Tuning a nanobody against an ester cyclase

The target is an ester cyclase from Streptomycetaceae.

Target sequence: MPTTLTAEQQREVIEKVFHEGLDLGDLSAADRYLTADFRNNGSHDDSMRGPEAFKHTIKIQQSAFSDIRYEILDFISMGDKAAIRWVMHGKHTGPFIGIPATGLQVQHQAIIWFRFEGDRIAERWGIVDNFTLERFLKSGGKPVGPLTPAGANGGPGAGKPAA

Starting nanobody: EVQLVESGGRLVRTGGSLRLSCAASGDTASIIVIGWFRQAPGKEREVVAEIVRASGKTWHADFVKGRFTISRDNAKNTVYLQMNSLKPEDTAVYYCAALIIYGGGLGYNHWGQGTQVTVSS

Computed backbone of the complex, before any changes:
């Protein structure tokens, strides 16, 4: 009979895979915590199956950021499924999403959905907020938010000089 | 466009040493990881070692730990594989490959032509 994890055990597996794999860059974490047929749904790189799909993610993250620390902000679980909201803290020290290293400290967020088979993660689906990160990096680290409405005369965006 | 050129492969005796070089040119700023791979006749290509261009973080396959070392010299856009204690089973074509930030979903998208390493008994 396959092992069925409690919600606390599911959270522990997720925390271990994030810390050992993503925070520390240990590629073998993928082999320890993922099924052989693991699916990373919704990523650009969905042709890879199994632990290699996550090793690819580790390499991208380790190449783009230093001092990486993932923090789980929220966790829910029912049956063989769990979902998290996370934030990644790191320094942008290599190219990422088409942007050369900026040296900026970032907080990058996502919502990720997991399906377990036994004590291993079998499937991941997620939405990663690259849009907010991109705007933050391109602005030189300014908070992302709406511009002051143009009709307010003298608002922050209204005074931009013409070239 | 990224271009990779391997060099340094040759015939060596069991127990010998060899250093392979991978010279990168073109849009080298887009490279995030360079890896060394090998393929023996009739076998699948397998990863030997990998290095993050910006930070120098490395990963080595278990079958080469303690014998092979990947390194880089970013000023020369060159990555090296130092191969020590060579065995006949290390005989293969060795490939350099680059993982670039815009690569389309299959991991390493840019490959060199390969350099032959032959280890005689």
């Amino acid at each position: 009979m396959p092992t069925t994890l409690t919600a606390e055990q599911q959270r522990e597996v997720i925390e271990k895979v994030f810390h050992e794999g993503l925070d520390l860059g240990d590629l073998s974490a993928a082999d320890r915590y993922l099924t052989a047929d693991f699916r990373n749904n919704g990523s650009h790189d969905d042709s890879m199956r199994g632990p290699e799909a996550f090793k690819h993610t580790i390499k991208i993250q380790q190449s783009a950021f230093s001092d990486i620390r993932y923090e789980i902000l929220d966790f829910i679980s029912m049956g063989d499924k769990a979902a998290i909201r996370w934030v990644m803290h790191g320094k942008h020290t290599g190219p990422f999403i088409g942007i050369p290293a900026t040296g900026l400290q970032v907080q990058h967020q996502a919502i990720i959905w997991f399906r377990f088979e036994g004590d291993r993660i079998a499937e991941r689906w997620g939405i990663v907020d690259n849009f907010t990160l991109e705007r933050f990096l391109k602005s030189g680290g300014k908070p992302v938010g709406p511009l002051t409405p143009a009709g307010a005369n003298g608002g922050p965006g209204a005074g931009k000089p013409a070239a | 466009e990224v271009q990779l050129v391997e060099s340094g492969g040759r015939l060596v005796r069991t127990g010998g040493s060899l250093r392979l070089s991978c010279a990168a040119s073109g849009d080298t700023a887009s490279i995030i990881v360079i890896g060394w791979f090998r393929q023996a006749p009739g076998k699948e290509r397998e990863v030997v070692a990998e290095i993050v261009r910006a930070s120098g973080k490395t990963w080595h396959a278990d079958f080469v730990k303690g014998r092979f070392t990947i390194s880089r010299d970013n000023a020369k856009n060159t990555v090296y594989l130092q191969m020590n204690s060579l065995k006949p089973e290390d005989t293969a074509v060795y490939y350099c490959a680059a993982l670039i930030i815009y690569g389309g979903g299959l991991g390493y998208n840019h490959w060199g032509q390969g350099t032959q390493v032959t280890v005689s008994s």

Every structure and every effect on binding described here is a computer prediction, not a measurement.

The first round pairs I32V in the nanobody's CDR1 with L99H in its CDR3 (numbered sequentially along the chain), and the variant ranks lower than the start. Ile32 rests against the target's Ser63 and Pro95, and Leu99 against its His56. Shortening one and making the other polar may loosen that packing, but the variant has no reliable pose to check.

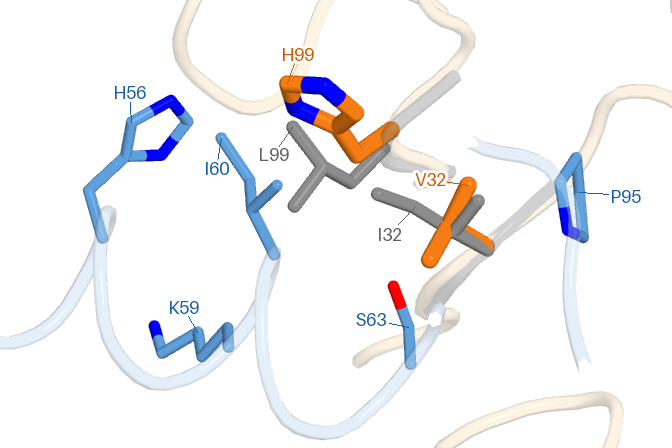
I32V and L99H overlaid on the earlier pose, with old side chains gray, new ones orange, and target residues, including His56, Ser63 and Pro95, blue. The close-ups each come from a single predicted structure, whose polar contacts are dashed; the description keeps to bonds found in a majority of the models.

Combining I32F with I101V also ranks lower. Both of these binder isoleucines touch the target's Pro95, so a bulkier ring beside a shorter side chain could upset a shared fit. The new contacts are uncertain, and the start remains the working design.

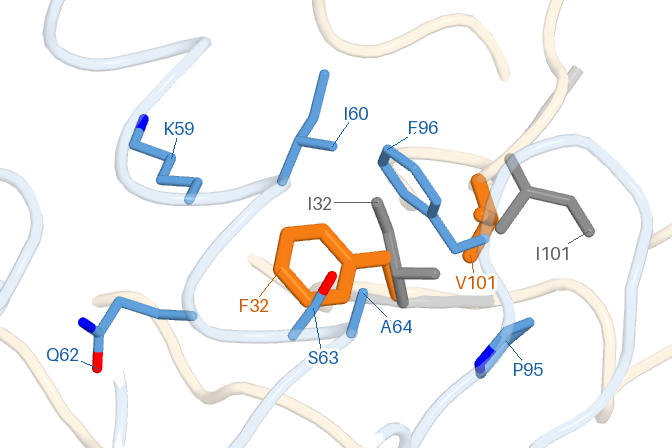
I32F and I101V on the earlier pose, near target Ser63 and Pro95.

On its own, I101W ranks higher. Where isoleucine packed only against the target's Pro95, tryptophan reaches its Ile60, Phe96, Ile97 and Lys160. The broad ring probably covers more of this largely hydrophobic patch. I101W joins the working design.

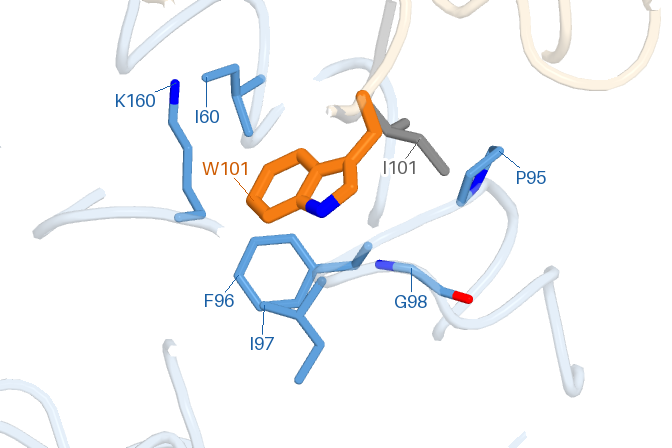
I101W among target Ile60, Pro95, Phe96, Ile97 and Lys160.

With L99P and G105Y, the design ranks far lower and cannot be placed with confidence. Proline removes the leucine that meets the target's His56, while tyrosine adds bulk where a glycine only grazed that histidine. Either could distort CDR3.

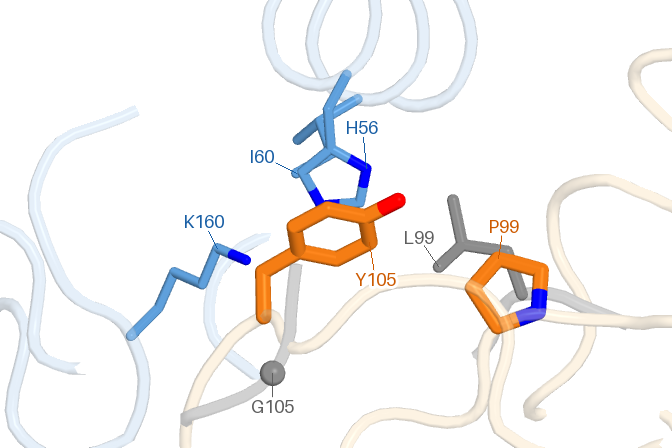
L99P and G105Y on the earlier pose, near target His56 and Ile60.

Next come K57D and L106N, which rank far lower. In CDR2, Lys57 hydrogen-bonds to the backbone of the target's Leu24 and lies along its Gly25 and Gln62, whereas the binder's Leu106 only brushes the surface. A short, negative aspartate seems a poor substitute for that lysine, though without a dependable pose or separate mutations the cause stays open.

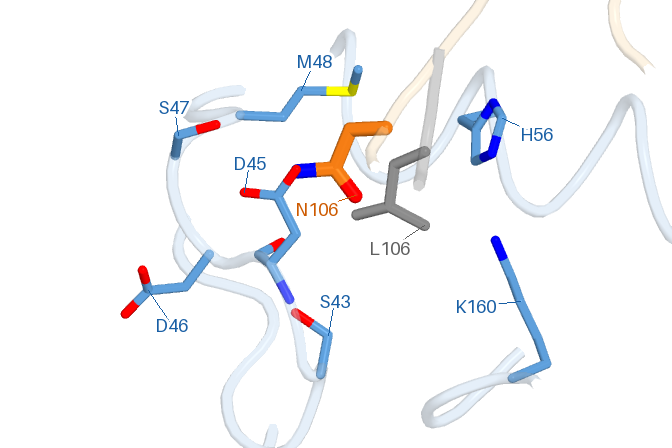
L106N on the earlier pose, near target Asp45 and His56.

The pairing of E50G with K57P ranks far lower too, with no trustworthy pose. The binder's Glu50 forms a salt bridge with the target's Lys59, which glycine cannot make, and proline cannot donate the hydrogen bond supplied by the binder's Lys57. CDR2 probably loses two anchors at once.

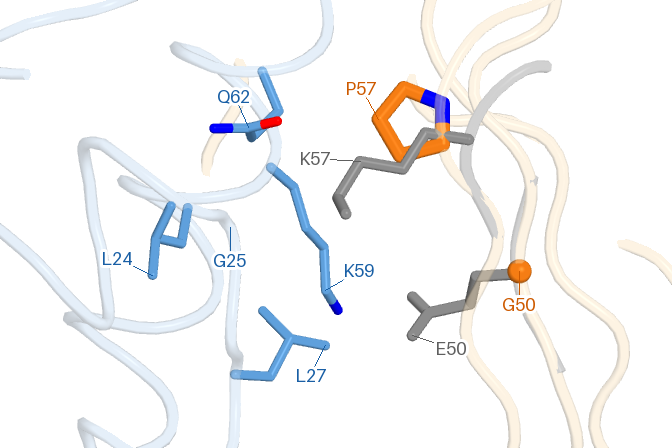
E50G and K57P on the earlier pose, near target Leu24, Gly25, Lys59 and Gln62.

A round with A54N and G103N ranks far higher, and both mutations are kept. The binder's Ala54 scarcely reached the target's Thr93, but Asn54 hydrogen-bonds to the backbone of both Ser63 and Thr93 on the target. An amide suits exposed backbone because it can donate and accept hydrogen bonds. Binder position 103 has no stable contact before or after, so Asn54 is the likelier contributor, although the pair is not separated. Meanwhile, the binder's Trp101 trades the target's Ile60 and Ile97 for its Pro95.

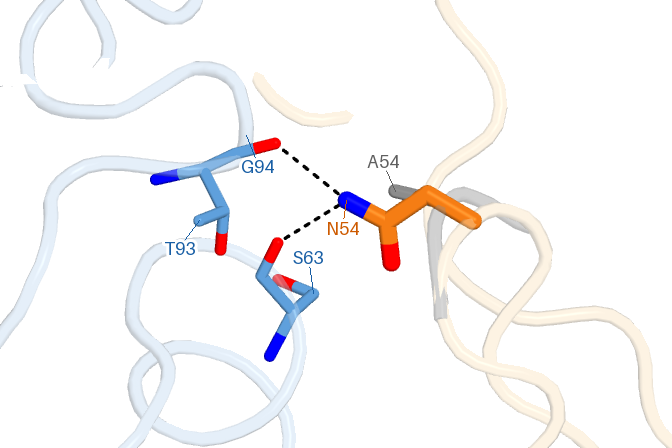
A54N beside target Ser63, Thr93 and Gly94.

Adding T58A and G104T gives a variant that ranks higher and becomes the working design. The binder's Gly104 only skimmed the target's His44 and Asp45. Thr104 instead makes a backbone hydrogen bond to the target's His56 and packs against its Ile60, which Trp101 had left. Binder position 58 makes no lasting contact either way. The new contacts plausibly explain the gain, but an indirect effect of T58A remains possible.

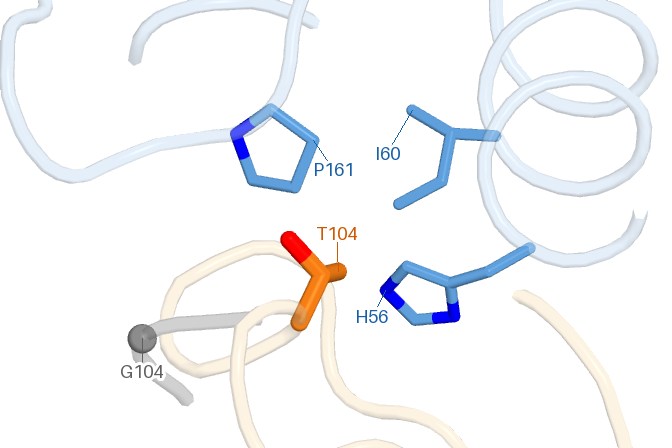
G104T near target His56, Ile60 and Pro161, with the old binder overlaid on the new pose.

S55G together with Y102V ranks lower. The binder's Ser55 only grazed the target's Gln62, binder Tyr102 has no steady partner in the working design, and neither replacement finds one. Yet the pose shifts, costing Asn54 its hydrogen bonds and Trp101 its contact with the target's Pro95. One or both positions may help hold their neighbours in place.

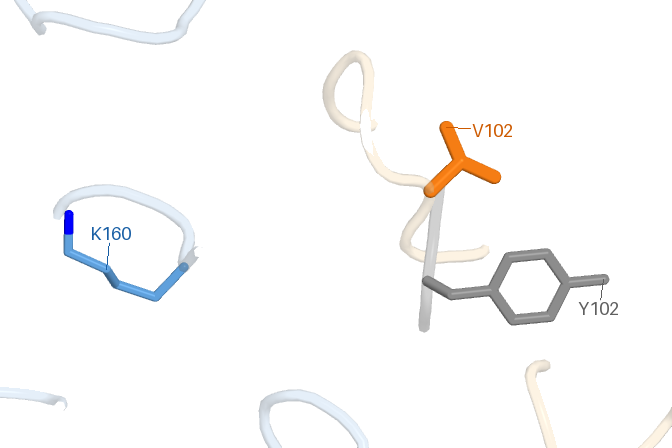
Y102V near target Lys160.

The following round makes E50D and N54S, and it ranks far lower. Aspartate keeps the negative charge but is one carbon shorter, so it may struggle to reach the target's Lys59. Serine is likewise polar but may be too small to span the target's Ser63 and Thr93 as asparagine does. The variant's placement is too uncertain to confirm either idea.

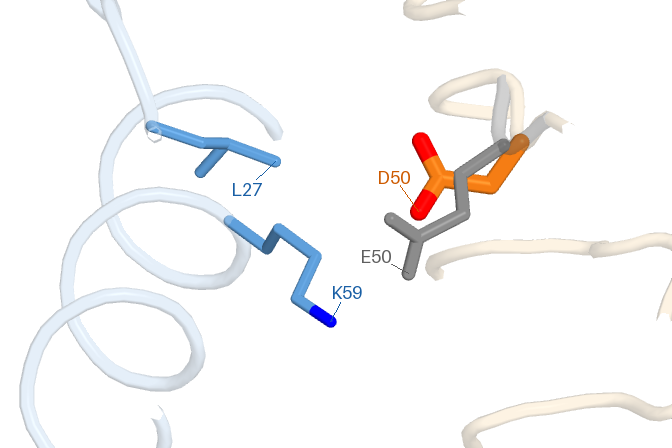
E50D on the earlier pose, near target Leu27 and Lys59.

When K57S is combined with Y102K, the result ranks far lower. Ser57 hydrogen-bonds to the backbone of the target's Gly25 but lacks the lysine's packing, and Lys102 makes no stable contact. The nanobody shifts, bringing its Val33 and Val52 against the target's Lys59 and its Trp59 against the target's Lys55. Those gains apparently fail to offset the losses: Asn54 lets go of target Thr93, and Trp59 gives up its bond to target Gly25 and its packing with target Lys59.

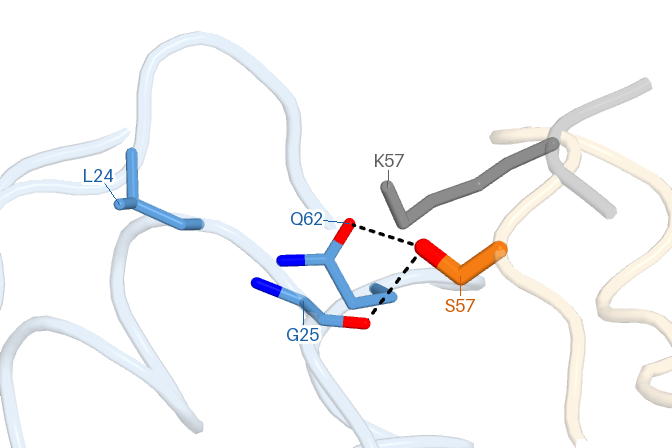
K57S beside target Leu24, Gly25 and Gln62.

As a single mutation, G105F ranks lower. The binder's Gly105 sits just within reach of the target's Asp45, Ser47 and His56, and phenylalanine presses its ring against that aspartate. A hydrophobic ring is a poor partner for a charged carboxylate, and the loop may also need glycine's flexibility.

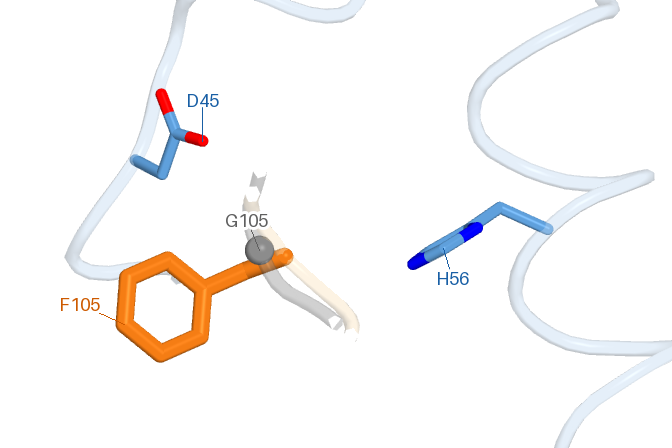
G105F beside target Asp45 and His56.

With W101K, the nanobody ranks far lower and has no convincing pose. In the working design, Trp101 lies against the target's Pro95 and Gly98. A thin, charged lysine presumably cannot replace the flat, mostly nonpolar face that tryptophan offers this loop.

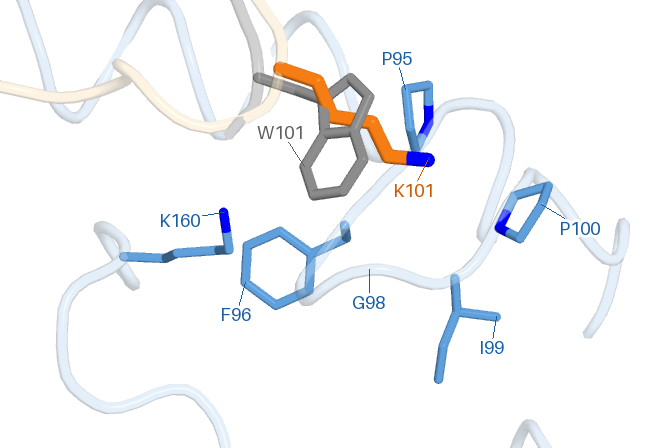
W101K on the earlier pose, near target Pro95, Phe96, Gly98 and Lys160.

W59I and T104L, made together, rank far lower. The binder's Trp59 hydrogen-bonds to the backbone of the target's Gly25 and nestles against its Leu27, Lys59 and Gln62. Isoleucine has neither the ring nor its hydrogen-bond donor, and leucine at binder position 104 may fit less well than threonine beside the target's His56 and Ile60. Losing the tryptophan looks the more costly, but the pose is unresolved and neither mutation is tested alone.

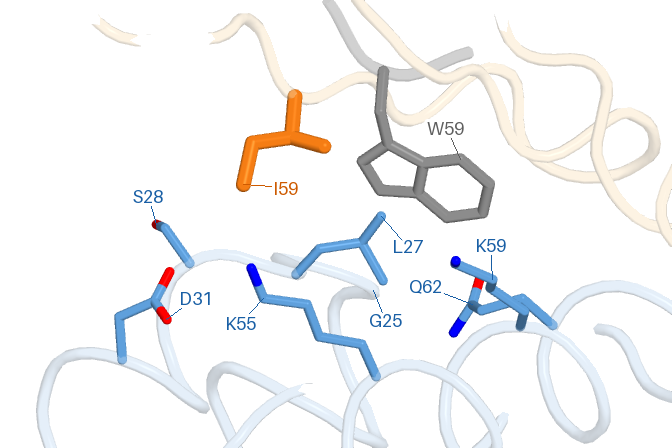
W59I near target Gly25, Leu27, Lys59 and Gln62.

Then comes N54D, which ranks far lower. Aspartate has nearly the shape of asparagine, but it is charged and its side chain normally cannot donate a hydrogen bond. No reliable pose emerges, though the result suggests that the target's backbone at Ser63 and Thr93 favors a donor and tolerates a negative charge poorly.

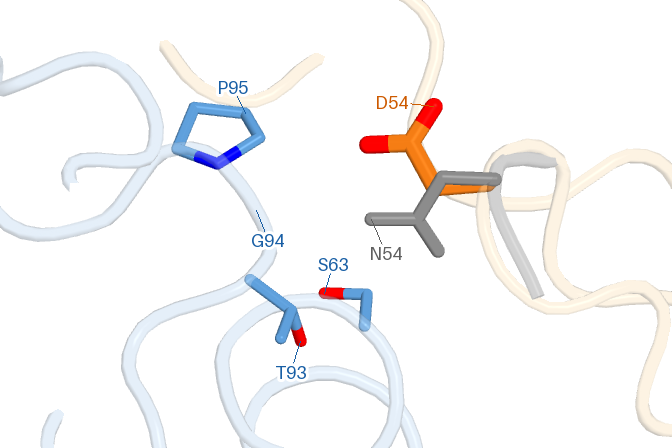
N54D on the earlier pose, near target Ser63, Thr93, Gly94 and Pro95.

A variant carrying N54A and T104V ranks lower. Val104 retains threonine's backbone hydrogen bond to the target's His56 and its packing with target Ile60, and it adds target His44. Ala54, however, loses both hydrogen bonds and only brushes the target's Ser63, Thr93 and Gly94. The missing amide is the more likely cause of the drop.

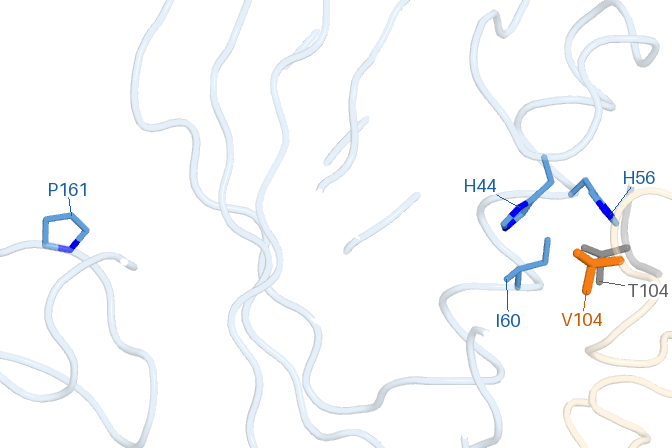
T104V among target His44, His56, Ile60 and Pro161.

Introducing G107N leaves the design ranking lower. The binder's Gly107 lightly touches the target's Met48 and His56, while asparagine only grazes the methionine. So small a change in contacts does not explain the result.

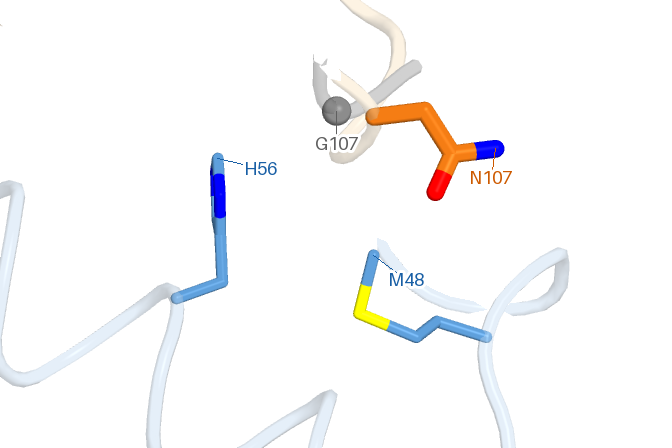
G107N near target Met48 and His56.

The best design overall is the working design from the eighth round, carrying A54N, T58A, I101W, G103N and G104T. It ranks far higher than the start, and its interface is predicted with confidence.

Final nanobody: EVQLVESGGRLVRTGGSLRLSCAASGDTASIIVIGWFRQAPGKEREVVAEIVRNSGKAWHADFVKGRFTISRDNAKNTVYLQMNSLKPEDTAVYYCAALIWYNTGLGYNHWGQGTQVTVSS

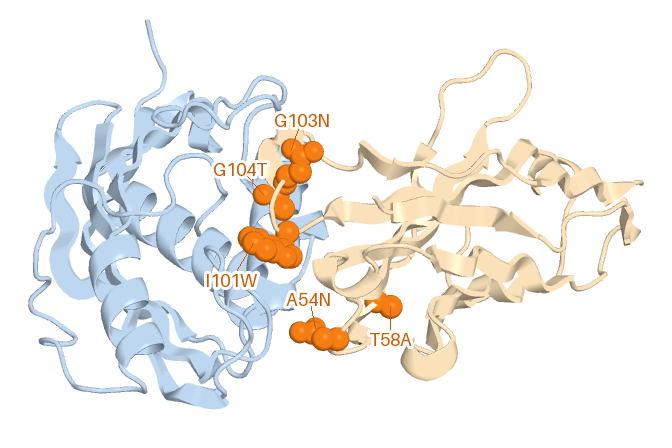
The final complex, with the target pale blue, the nanobody pale orange, and the side chains that differ from the start as orange spheres.

Against this target, the predictions favor a CDR2 that combines polar anchors with close packing. That means a glutamate at 50 to pair with target Lys59, an asparagine at 54 to bond with the backbone of target Ser63 and Thr93, a long lysine at 57 to reach target Leu24, and a tryptophan at 59 that bonds to target Gly25 while covering its neighbours. The binder's Ile32 and Val52 add compact hydrophobic surfaces around target Ser63. In CDR3, the favored residues are a leucine at 99 against target His56, a broad tryptophan ring at 101 over target Pro95 and Gly98, and a small branched side chain such as threonine at 104 beside target Ile60.

The predictions argue against a negative charge at binder position 54, a lysine at 101, an aromatic ring at 105 and an asparagine at 107. They also disfavor shortening the side chains at 50, 57 and 59, although that evidence comes only from paired mutations.